Target, ribosomal protein S18 acetylase RimI from Paenibacillus: MSEVQICPMRIEDYDKIAHFWSKIFGNTISLEFDSRERISAYLKRNPEFSTVAKKGDDIIGTVLCGHDGRRGSLYHVAVSEEYRHKGIANEMVQRSLSLLKQEGIGHAMLFAYLENTTAIQYWKKNRWVALPNVLYHYKHL

Starting antibody Fv, with VH and VL each numbered sequentially: VH: EVQLQESGPSLVKPSQTLSLTCSVTGDSVTKFLMNWIRKFPGNKLEYMGYINKRGQADYSPSLKSRISITRDTSKNQHYLQLNSVTSEDTATYYCASITAKTALFMEYWGQGTTLTVSS VL: DIVMTQSHKFMSTSVGHRVSITCKASQDVGTQLAWYQQKPGQSPKLLIYWARRRHTGVPDRFTGSGSGTDFTLTISNVQSEDLADYFCQQANEDPTTFGGGTKLEIK

The predicted pose of the binder on its target:
Amino acid sequence: MSEVQICPMRIEDYDKIAHFWSKIFGNTISLEFDSRERISAYLKRNPEFSTVAKKGDDIIGTVLCGHDGRRGSLYHVAVSEEYRHKGIANEMVQRSLSLLKQEGIGHAMLFAYLENTTAIQYWKKNRWVALPNVLYHYKHL
Amino acid sequence: EVQLQESGPSLVKPSQTLSLTCSVTGDSVTKFLMNWIRKFPGNKLEYMGYINKRGQADYSPSLKSRISITRDTSKNQHYLQLNSVTSEDTATYYCASITAKTALFMEYWGQGTTLTVSS
Amino acid sequence: DIVMTQSHKFMSTSVGHRVSITCKASQDVGTQLAWYQQKPGQSPKLLIYWARRRHTGVPDRFTGSGSGTDFTLTISNVQSEDLADYFCQQANEDPTTFGGGTKLEIK
Repeated sequence: MSEVQICPMRIEDYDKIAHFWSKIFGNTISLEFDSRERISAYLKRNPEFSTVAKKGDDIIGTVLCGHDGRRGSLYHVAVSEEYRHKGIANEMVQRSLSLLKQEGIGHAMLFAYLENTTAIQYWKKNRWVALPNVLYHYKHL
Repeated sequence: EVQLQESGPSLVKPSQTLSLTCSVTGDSVTKFLMNWIRKFPGNKLEYMGYINKRGQADYSPSLKSRISITRDTSKNQHYLQLNSVTSEDTATYYCASITAKTALFMEYWGQGTTLTVSS
Repeated sequence: DIVMTQSHKFMSTSVGHRVSITCKASQDVGTQLAWYQQKPGQSPKLLIYWARRRHTGVPDRFTGSGSGTDFTLTISNVQSEDLADYFCQQANEDPTTFGGGTKLEIK
């Protein structure tokens, strides 16, 4: 069985990444928001921080990661179902978090949907702290 | 190719301050999280602390009260200062870097410099 | 601090044989575990990281296994140049901590 590789996310893989995100996240993701152009700009602003897991030419996991000089953010954290429970998500997340730490970023944040109890339990088990008294607000500009 | 080299005194008297230099070649000190690790007689390794890419340092709790890690980007060097040394600080001192590839683990190590603390 | 224990300080073997070096963590470290090799007179070299991934240039005869608290470095088809100290490192919790080392001797 070929070895799973943990690599930086590259825009050259966008079509495979977008396909993976559509398959895993379905209705909870907008590929218009995460267009090739917007992800390319994100990766330029945040070089090296985002991570993919690859098996051969296939994308089997992602972490989209960046920072604004104060806080880091993780988005689109996922591993293909057949590759779960092998430590791959932890390797990708810890890679991204280590790179944030190396840049002097001492805090990271992420969002998890309340109905996604599996993700919430994963983050809790990995010592992420939920802030139940905070509402996320967004606005189209 | 990135190379790390420690330098400093080989002998220091008790109660003095140890000062060591880690010289970096092949890339800028600002591209690494640089760590200091020491190996005691008897083969035990101890992590001492790091300095990140922005020049912010953090230290092992056991050493926090007497350790300082700094850098000079113009000389491409990192520095370790350990105050109030005793014979228990006799060790080989290494600088080591963590990279994006290895994430949490030291990919490059210096050759090490042996310090004896003795009267 | 997480204590990393390598129960065998010395192991002896012969060329062509297989040896397994163990490392035990005092609490769950997931897969945030590395193995280093230090040959006499040399600095440490990274062999295995993330418990099982070989670093660049490390021969296939070195394999890492385990997760949680129990980890093993296996060297198959041992060669004379494998004479070294081997030690593990956990990176799950600060401060990172190391095992006491296992010195492999080749007859």

All structures and binding changes described here were predicted by a computational model, and none was measured.

## Variant 1: VH 50 and 104, VL 50 and 94

The VH edits were Y to G at position 50 and L to T at 104; the VL edits were W to Y at 50 and D to N at 94. VH Y50 had rested against target K101, which was also salt-bridged to VL D94. VL W50 had covered target E91 and Q94, while VH L104 grazed Q94 and S98.

If tested, this variant should come out far behind the parent sequence. It gave no reliable pose. Removing both a ring and a charge beside target K101 may have hurt, though no edit was isolated.

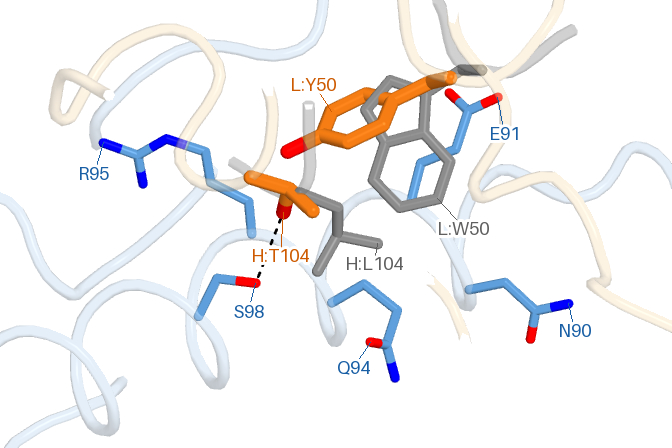
VL W to Y at 50 and VH L to T at 104 near target E91, Q94 and S98, with old side chains gray, new ones orange and target residues blue. Dashes in these pictures mark polar contacts in a single prediction; only those that persist from model to model count as bonds in the text.

## Variant 2: VH 50, 52 and 56, VL 93

VH changed Y to R at position 50, N to S at 52 and Q to I at 56, and VL changed E to L at 93. The old VH residues had lain near target K101, Q102 and G104, with only VH Y50 packing firmly. VL E93 had paired with target R127.

Computationally, this binder bound far less favorably than the parent sequence. Its placement was uncertain, but an arginine beside target K101 could have brought charge repulsion.

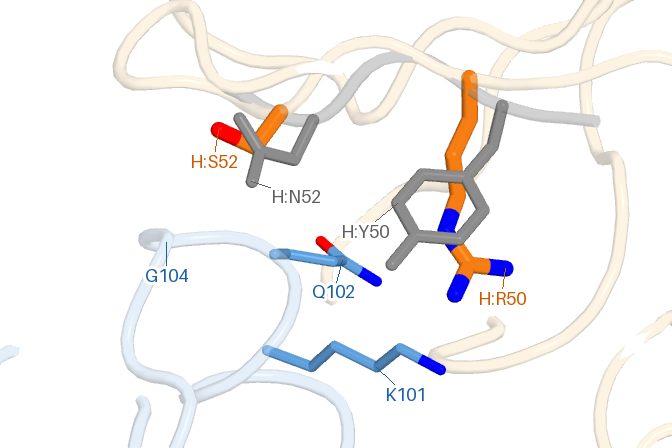
VH N to S at 52 and Y to R at 50, beside target K101, Q102 and G104.

## Variant 3: VH 52 and 99, VL 31 and 53

The edits were N to F at position 52 and T to W at 99 in VH, with T to R at 31 and R to A at 53 in VL. The first three sites had made only glancing contacts. VL R53 had formed a salt bridge with target E91 and a hydrogen bond to the V4 backbone.

The prediction placed the variant far below the parent sequence, with no dependable pose. Crowding by two large rings and loss of the salt bridge were both plausible causes.

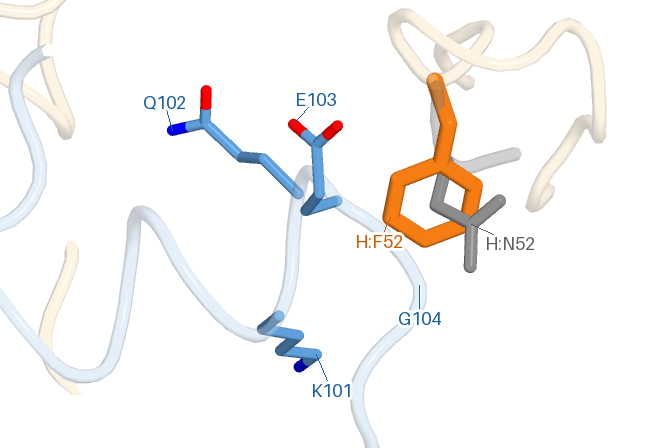
VH N to F at 52, beside target K101 through G104.

## Variant 4: VL 50 and 94

VL changed W to M at position 50 and D to W at 94. The tryptophan had lain against target E91 and Q94, and the aspartate had paired with target K101.

In a test, this pair would be expected to trail the parent sequence by a wide margin. No convincing complex emerged. The result suggested that the broad ring, the negative charge or both mattered, although the new tryptophan might simply have fitted poorly.

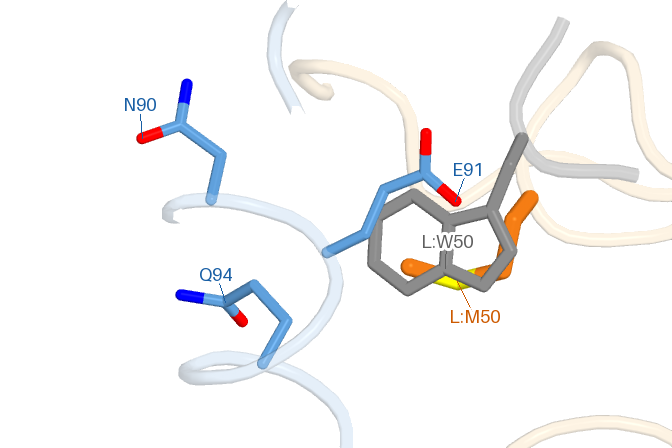
VL W to M at 50, near target N90, E91 and Q94.

## Variant 5: VH 100 and 104, VL 92 and 93

VH changed A to T at position 100 and L to P at 104, and VL changed N to S at 92 and E to A at 93. VH A100 had brushed target R95, L99 and Q102, and VH L104 had brushed Q94 and S98. VL N92 had no lasting contact, while VL E93 paired with target R127.

The modelled binder compared unfavorably with the parent sequence. Proline may have distorted CDR-H3, but without a trustworthy pose the cause stayed open.

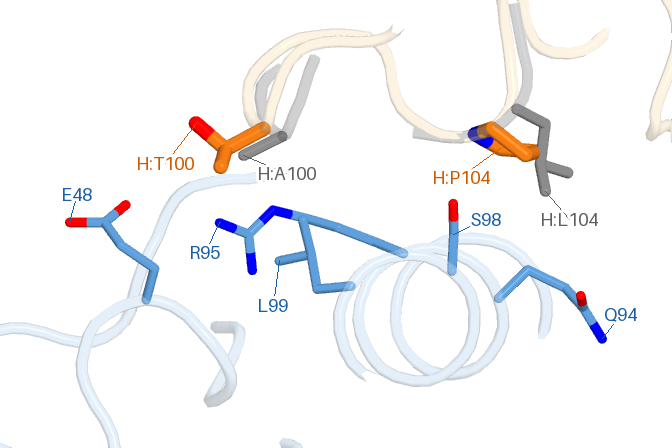
VH A to T at 100 and L to P at 104, near target E48, Q94, R95, S98 and L99.

## Variant 6: VH 98

The only edit was I to L at VH position 98 in CDR-H3, where isoleucine had just reached target S98 and Q102.

The calculation put it far above the parent sequence, and it was carried forward. Leucine packed against target Q102. VH A100 gained a backbone hydrogen bond to target R95 and VL R52 a salt bridge to E91, while VL E93 lost its bridge to R127. Moving the side-chain branch one carbon away from the backbone probably let the loop settle against the target helix.

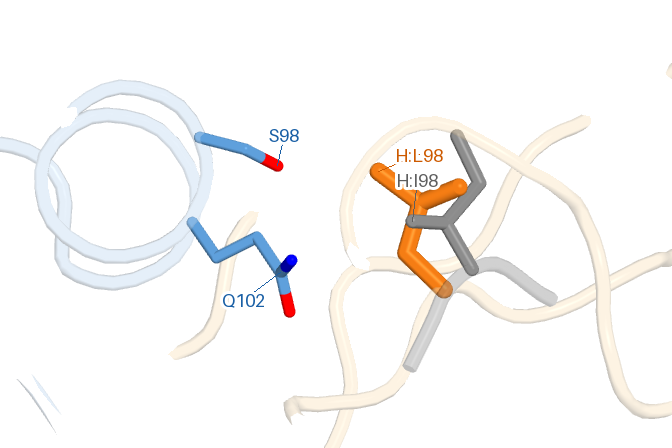
VH I to L at 98, beside target S98 and Q102.

## Variant 7: VH 98

L to R at VH position 98 replaced the leucine lying against target Q102.

If tested, it should fall far behind the parent sequence. No pose could be assigned with confidence. A long, charged side chain was probably hard to accommodate where a compact hydrocarbon had fitted.

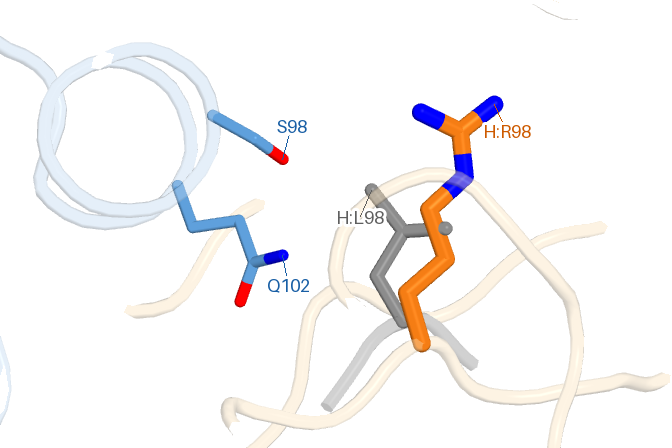
VH L to R at 98, beside target S98 and Q102.

## Variant 8: VH 104

L to K at VH position 104 changed a residue that now packed against target S98.

Computed binding was much less favorable than for the parent sequence. Yet lysine packed against target Q94 and S98 and hydrogen-bonded to Q94, which VL Q32 also now contacted. These gains did not explain the drop; the cost of partly burying an unpaired charge was one possibility.

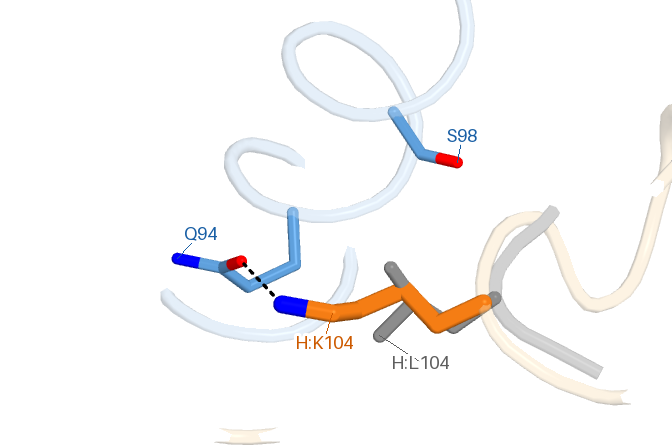
VH L to K at 104, beside target Q94 and S98.

## Variant 9: VL 53 and 92

VL changed R to L at position 53 and N to Y at 92. The arginine had made salt bridges with target E3 and E91 and a hydrogen bond to the V4 backbone. The asparagine had no steady partner.

The model placed this variant above the parent sequence, and both edits were kept. VL L53 rested against target Q5, and VL Y92 skimmed R127. VH A100 gained packing with target E48, VL T31 and Q32 hydrogen-bonded to target E91 and N90 respectively, and VL W50 lost its packing with Q94. VL R52 now made all the old arginine's contacts, so one arginine may have sufficed for this acidic patch. Neither edit could be credited alone.

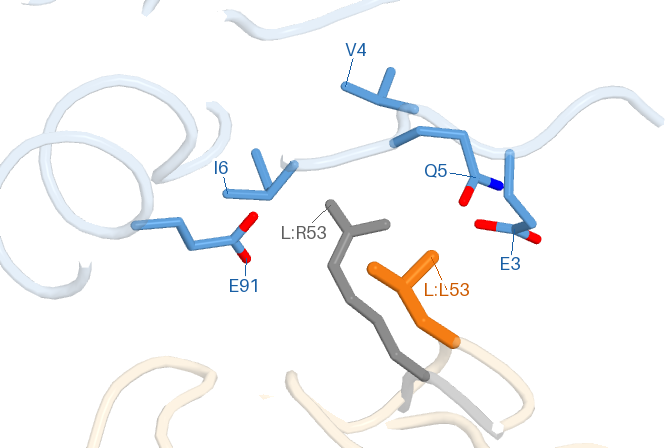
VL R to L at 53, near target E3, V4, Q5, I6 and E91.

## Variant 10: VH 50, 52 and 103, VL 52

VH changed Y to T at position 50, N to D at 52 and A to I at 103, and VL changed R to K at 52. VH Y50 had packed against target K101, with VH N52 in light contact nearby. VH A103 had sat against target R95, making backbone hydrogen bonds to S98 and Q102. VL R52 had held target E3, V4 and E91.

A test would be expected to leave this variant far behind the parent sequence. The pose was unresolved. Isoleucine may have crowded the helix, and lysine may have failed to reproduce arginine's spread of hydrogen bonds.

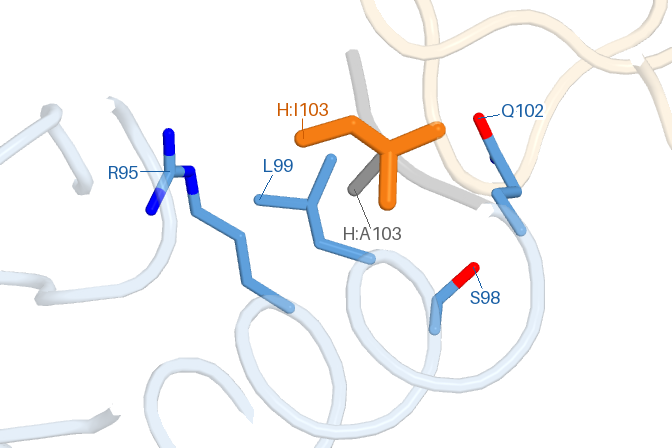
VH A to I at 103, near target R95, S98, L99 and Q102.

## Variant 11: VH 98

L to I at VH position 98 restored the starting residue where leucine had packed against target Q102.

Computationally, the reverted binder bound less favorably than the parent sequence. Isoleucine only grazed target Q102. Since the two residues are isomers, this pointed again to side-chain shape.

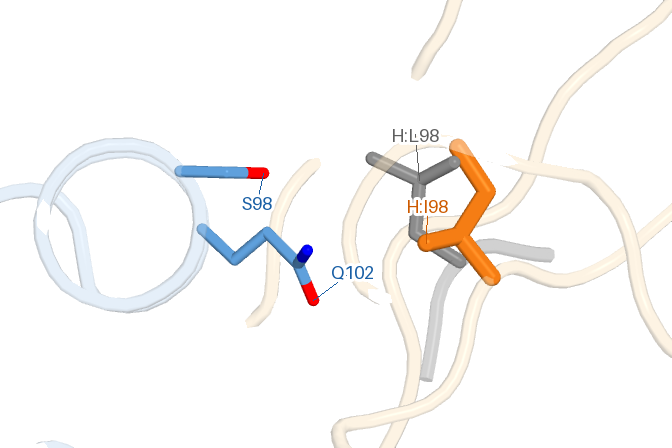
VH L to I at 98, beside target S98 and Q102.

## Variant 12: VL 32

Q to I at VL position 32 replaced a glutamine hydrogen-bonded to target N90.

The prediction put it below the parent sequence. Isoleucine packed against target Q94, but VL R52 lost its bridge to target E3 and VL L53 its packing with Q5. Exchanging a flexible amide for a branched hydrocarbon may have shifted how VL sat.

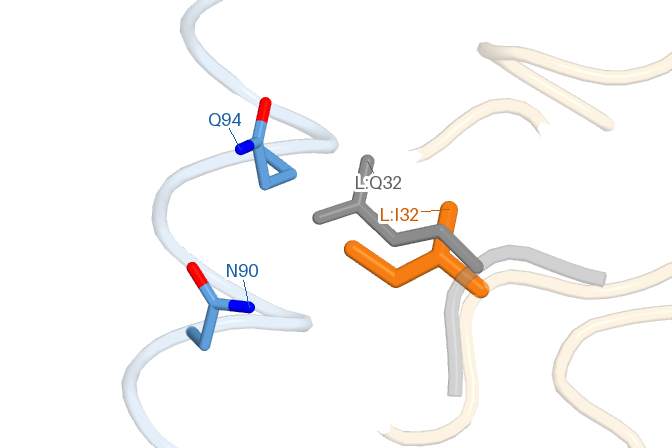
VL Q to I at 32, beside target N90 and Q94.

## Variant 13: VH 33, 56, 101 and 106

VH changed L to M at position 33, Q to G at 56, K to Y at 101 and M to F at 106. VH L33 had packed against target Q102, VH Q56 and K101 had lightly touched target G104 and R95 respectively, and VH M106 had no stable contact.

If tested, this variant should come out ahead of the parent sequence, and all four edits were carried forward. VH Y101 lay against target C7 and P8 and made a backbone hydrogen bond to R95. VH M33 kept the packing with target Q102, VH A103 gained packing with L99, and VH G56 and F106 had no steady partners. Removing a positive charge near target R95 may have helped, but the edits' contributions were not separated.

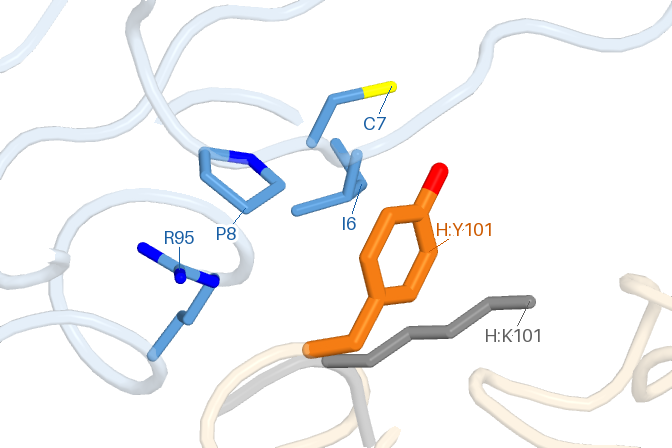
VH K to Y at 101, near target I6, C7, P8 and R95.

## Variant 14: VH 33, 52, 54 and 98

VH changed M to I at position 33, N to D at 52, R to G at 54 and L to M at 98. VH M33 and L98 had packed against target Q102, and VH N52 against G104. VH R54 had lain along target E103, hydrogen-bonding to its backbone and that of G69.

In the model, binding was far less favorable than for the parent sequence. VH I33 and D52 both packed against target Q102, with the aspartate also meeting G104. VH G54 scarcely reached target E103, VH M98 only brushed Q102, and VH Y101 lost its bond to R95, which VL W50 now contacted. Losing the arginine's bonds and the leucine's fit probably contributed.

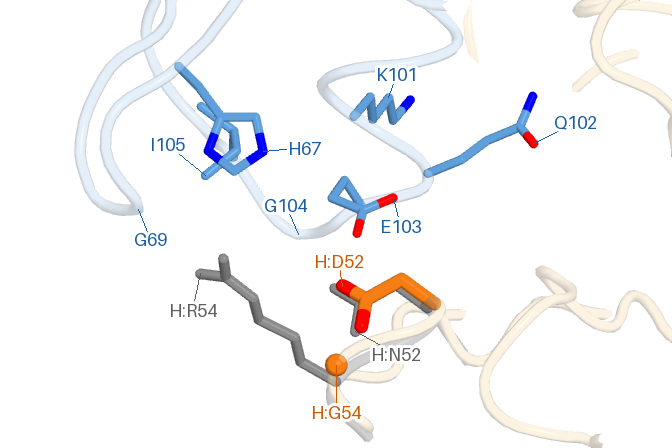
VH N to D at 52 and R to G at 54, near target G69, Q102, E103 and G104.

## Variant 15: VH 103, VL 53

The edits were A to P at VH position 103 and L to M at VL position 53. The alanine had packed against target R95 and L99, with backbone hydrogen bonds to S98 and Q102. The leucine had contacted target Q5.

The calculation placed the pair below the parent sequence. Both new residues kept those contacts and proline added packing with target S98, while VH Y101 lost its bond to R95. The contacts gave no clear explanation, though proline may have constrained the loop unfavorably.

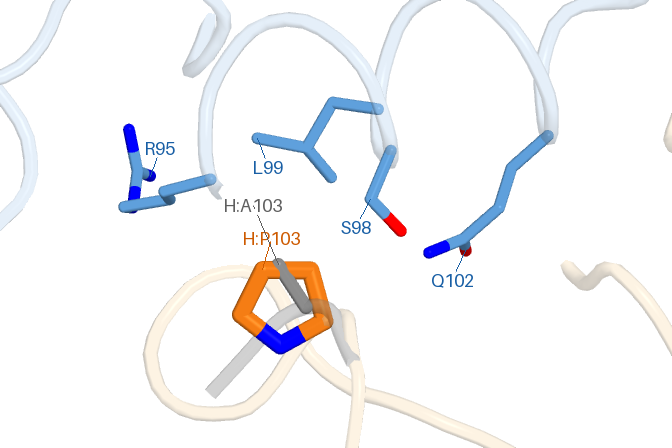
VH A to P at 103, near target R95, S98, L99 and Q102.

## Variant 16: VH 101

Y to V at VH position 101 replaced the residue that packed against target C7 and P8 and made a backbone hydrogen bond to R95.

If tested, it should come out about level with the parent sequence, which was retained. Valine only skimmed target I6, P8 and R95, and packing with target L99 passed from VH A103 to VH A100. The tyrosine's contacts therefore seemed dispensable.

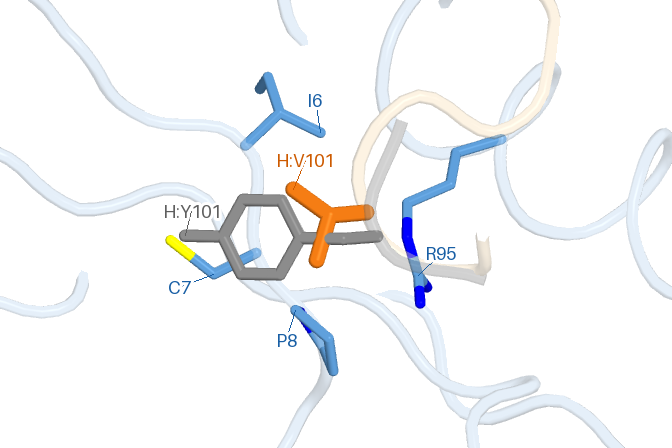
VH Y to V at 101, near target I6, C7, P8 and R95.

## The resulting design

The best design was variant 13, predicted to bind far better than the start. It carried M33, G56, L98, Y101 and F106 in VH, and L53 and Y92 in VL.

Final sequence: VH: EVQLQESGPSLVKPSQTLSLTCSVTGDSVTKFMMNWIRKFPGNKLEYMGYINKRGGADYSPSLKSRISITRDTSKNQHYLQLNSVTSEDTATYYCASLTAYTALFFEYWGQGTTLTVSS VL: DIVMTQSHKFMSTSVGHRVSITCKASQDVGTQLAWYQQKPGQSPKLLIYWARLRHTGVPDRFTGSGSGTDFTLTISNVQSEDLADYFCQQAYEDPTTFGGGTKLEIK

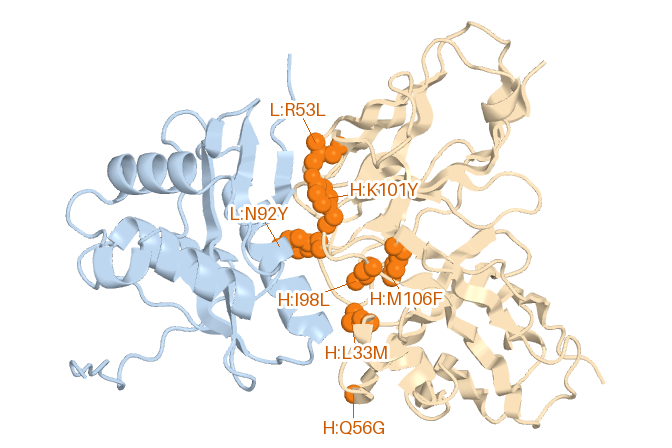
The final complex, with the target pale blue, the binder pale orange and side chains that differ from the start shown as orange spheres.

The predictions favored a close fit along the target helix from E91 to E103. The clearest preference was for leucine at VH 98 against target Q102, where isoleucine did worse and arginine far worse. Single edits also favored leucine over lysine at VH 104 and glutamine over isoleucine at VL 32, while VH 101 accepted either tyrosine or valine.

Other preferences rested on combined edits and were less certain. The better-predicted designs kept an aromatic VH Y50 and an acidic VL D94 around target K101, and the broad VL W50 ring against E91. They kept arginine at VL 52 for target E3, V4 and E91, and at VH 54 for the G69 and E103 backbones. A small alanine at VH 103 sat close enough for backbone hydrogen bonds to the helix. VH K53, bonded to target Q102 and E103, was never varied.

The predictions argued against stripping these anchors, placing positive charge at VH 98 or 104 and, more tentatively, putting proline at VH 103 or 104. They favored uncharged, well-fitting side chains where CDR-H3 met the helix, even over replacements that made more contacts.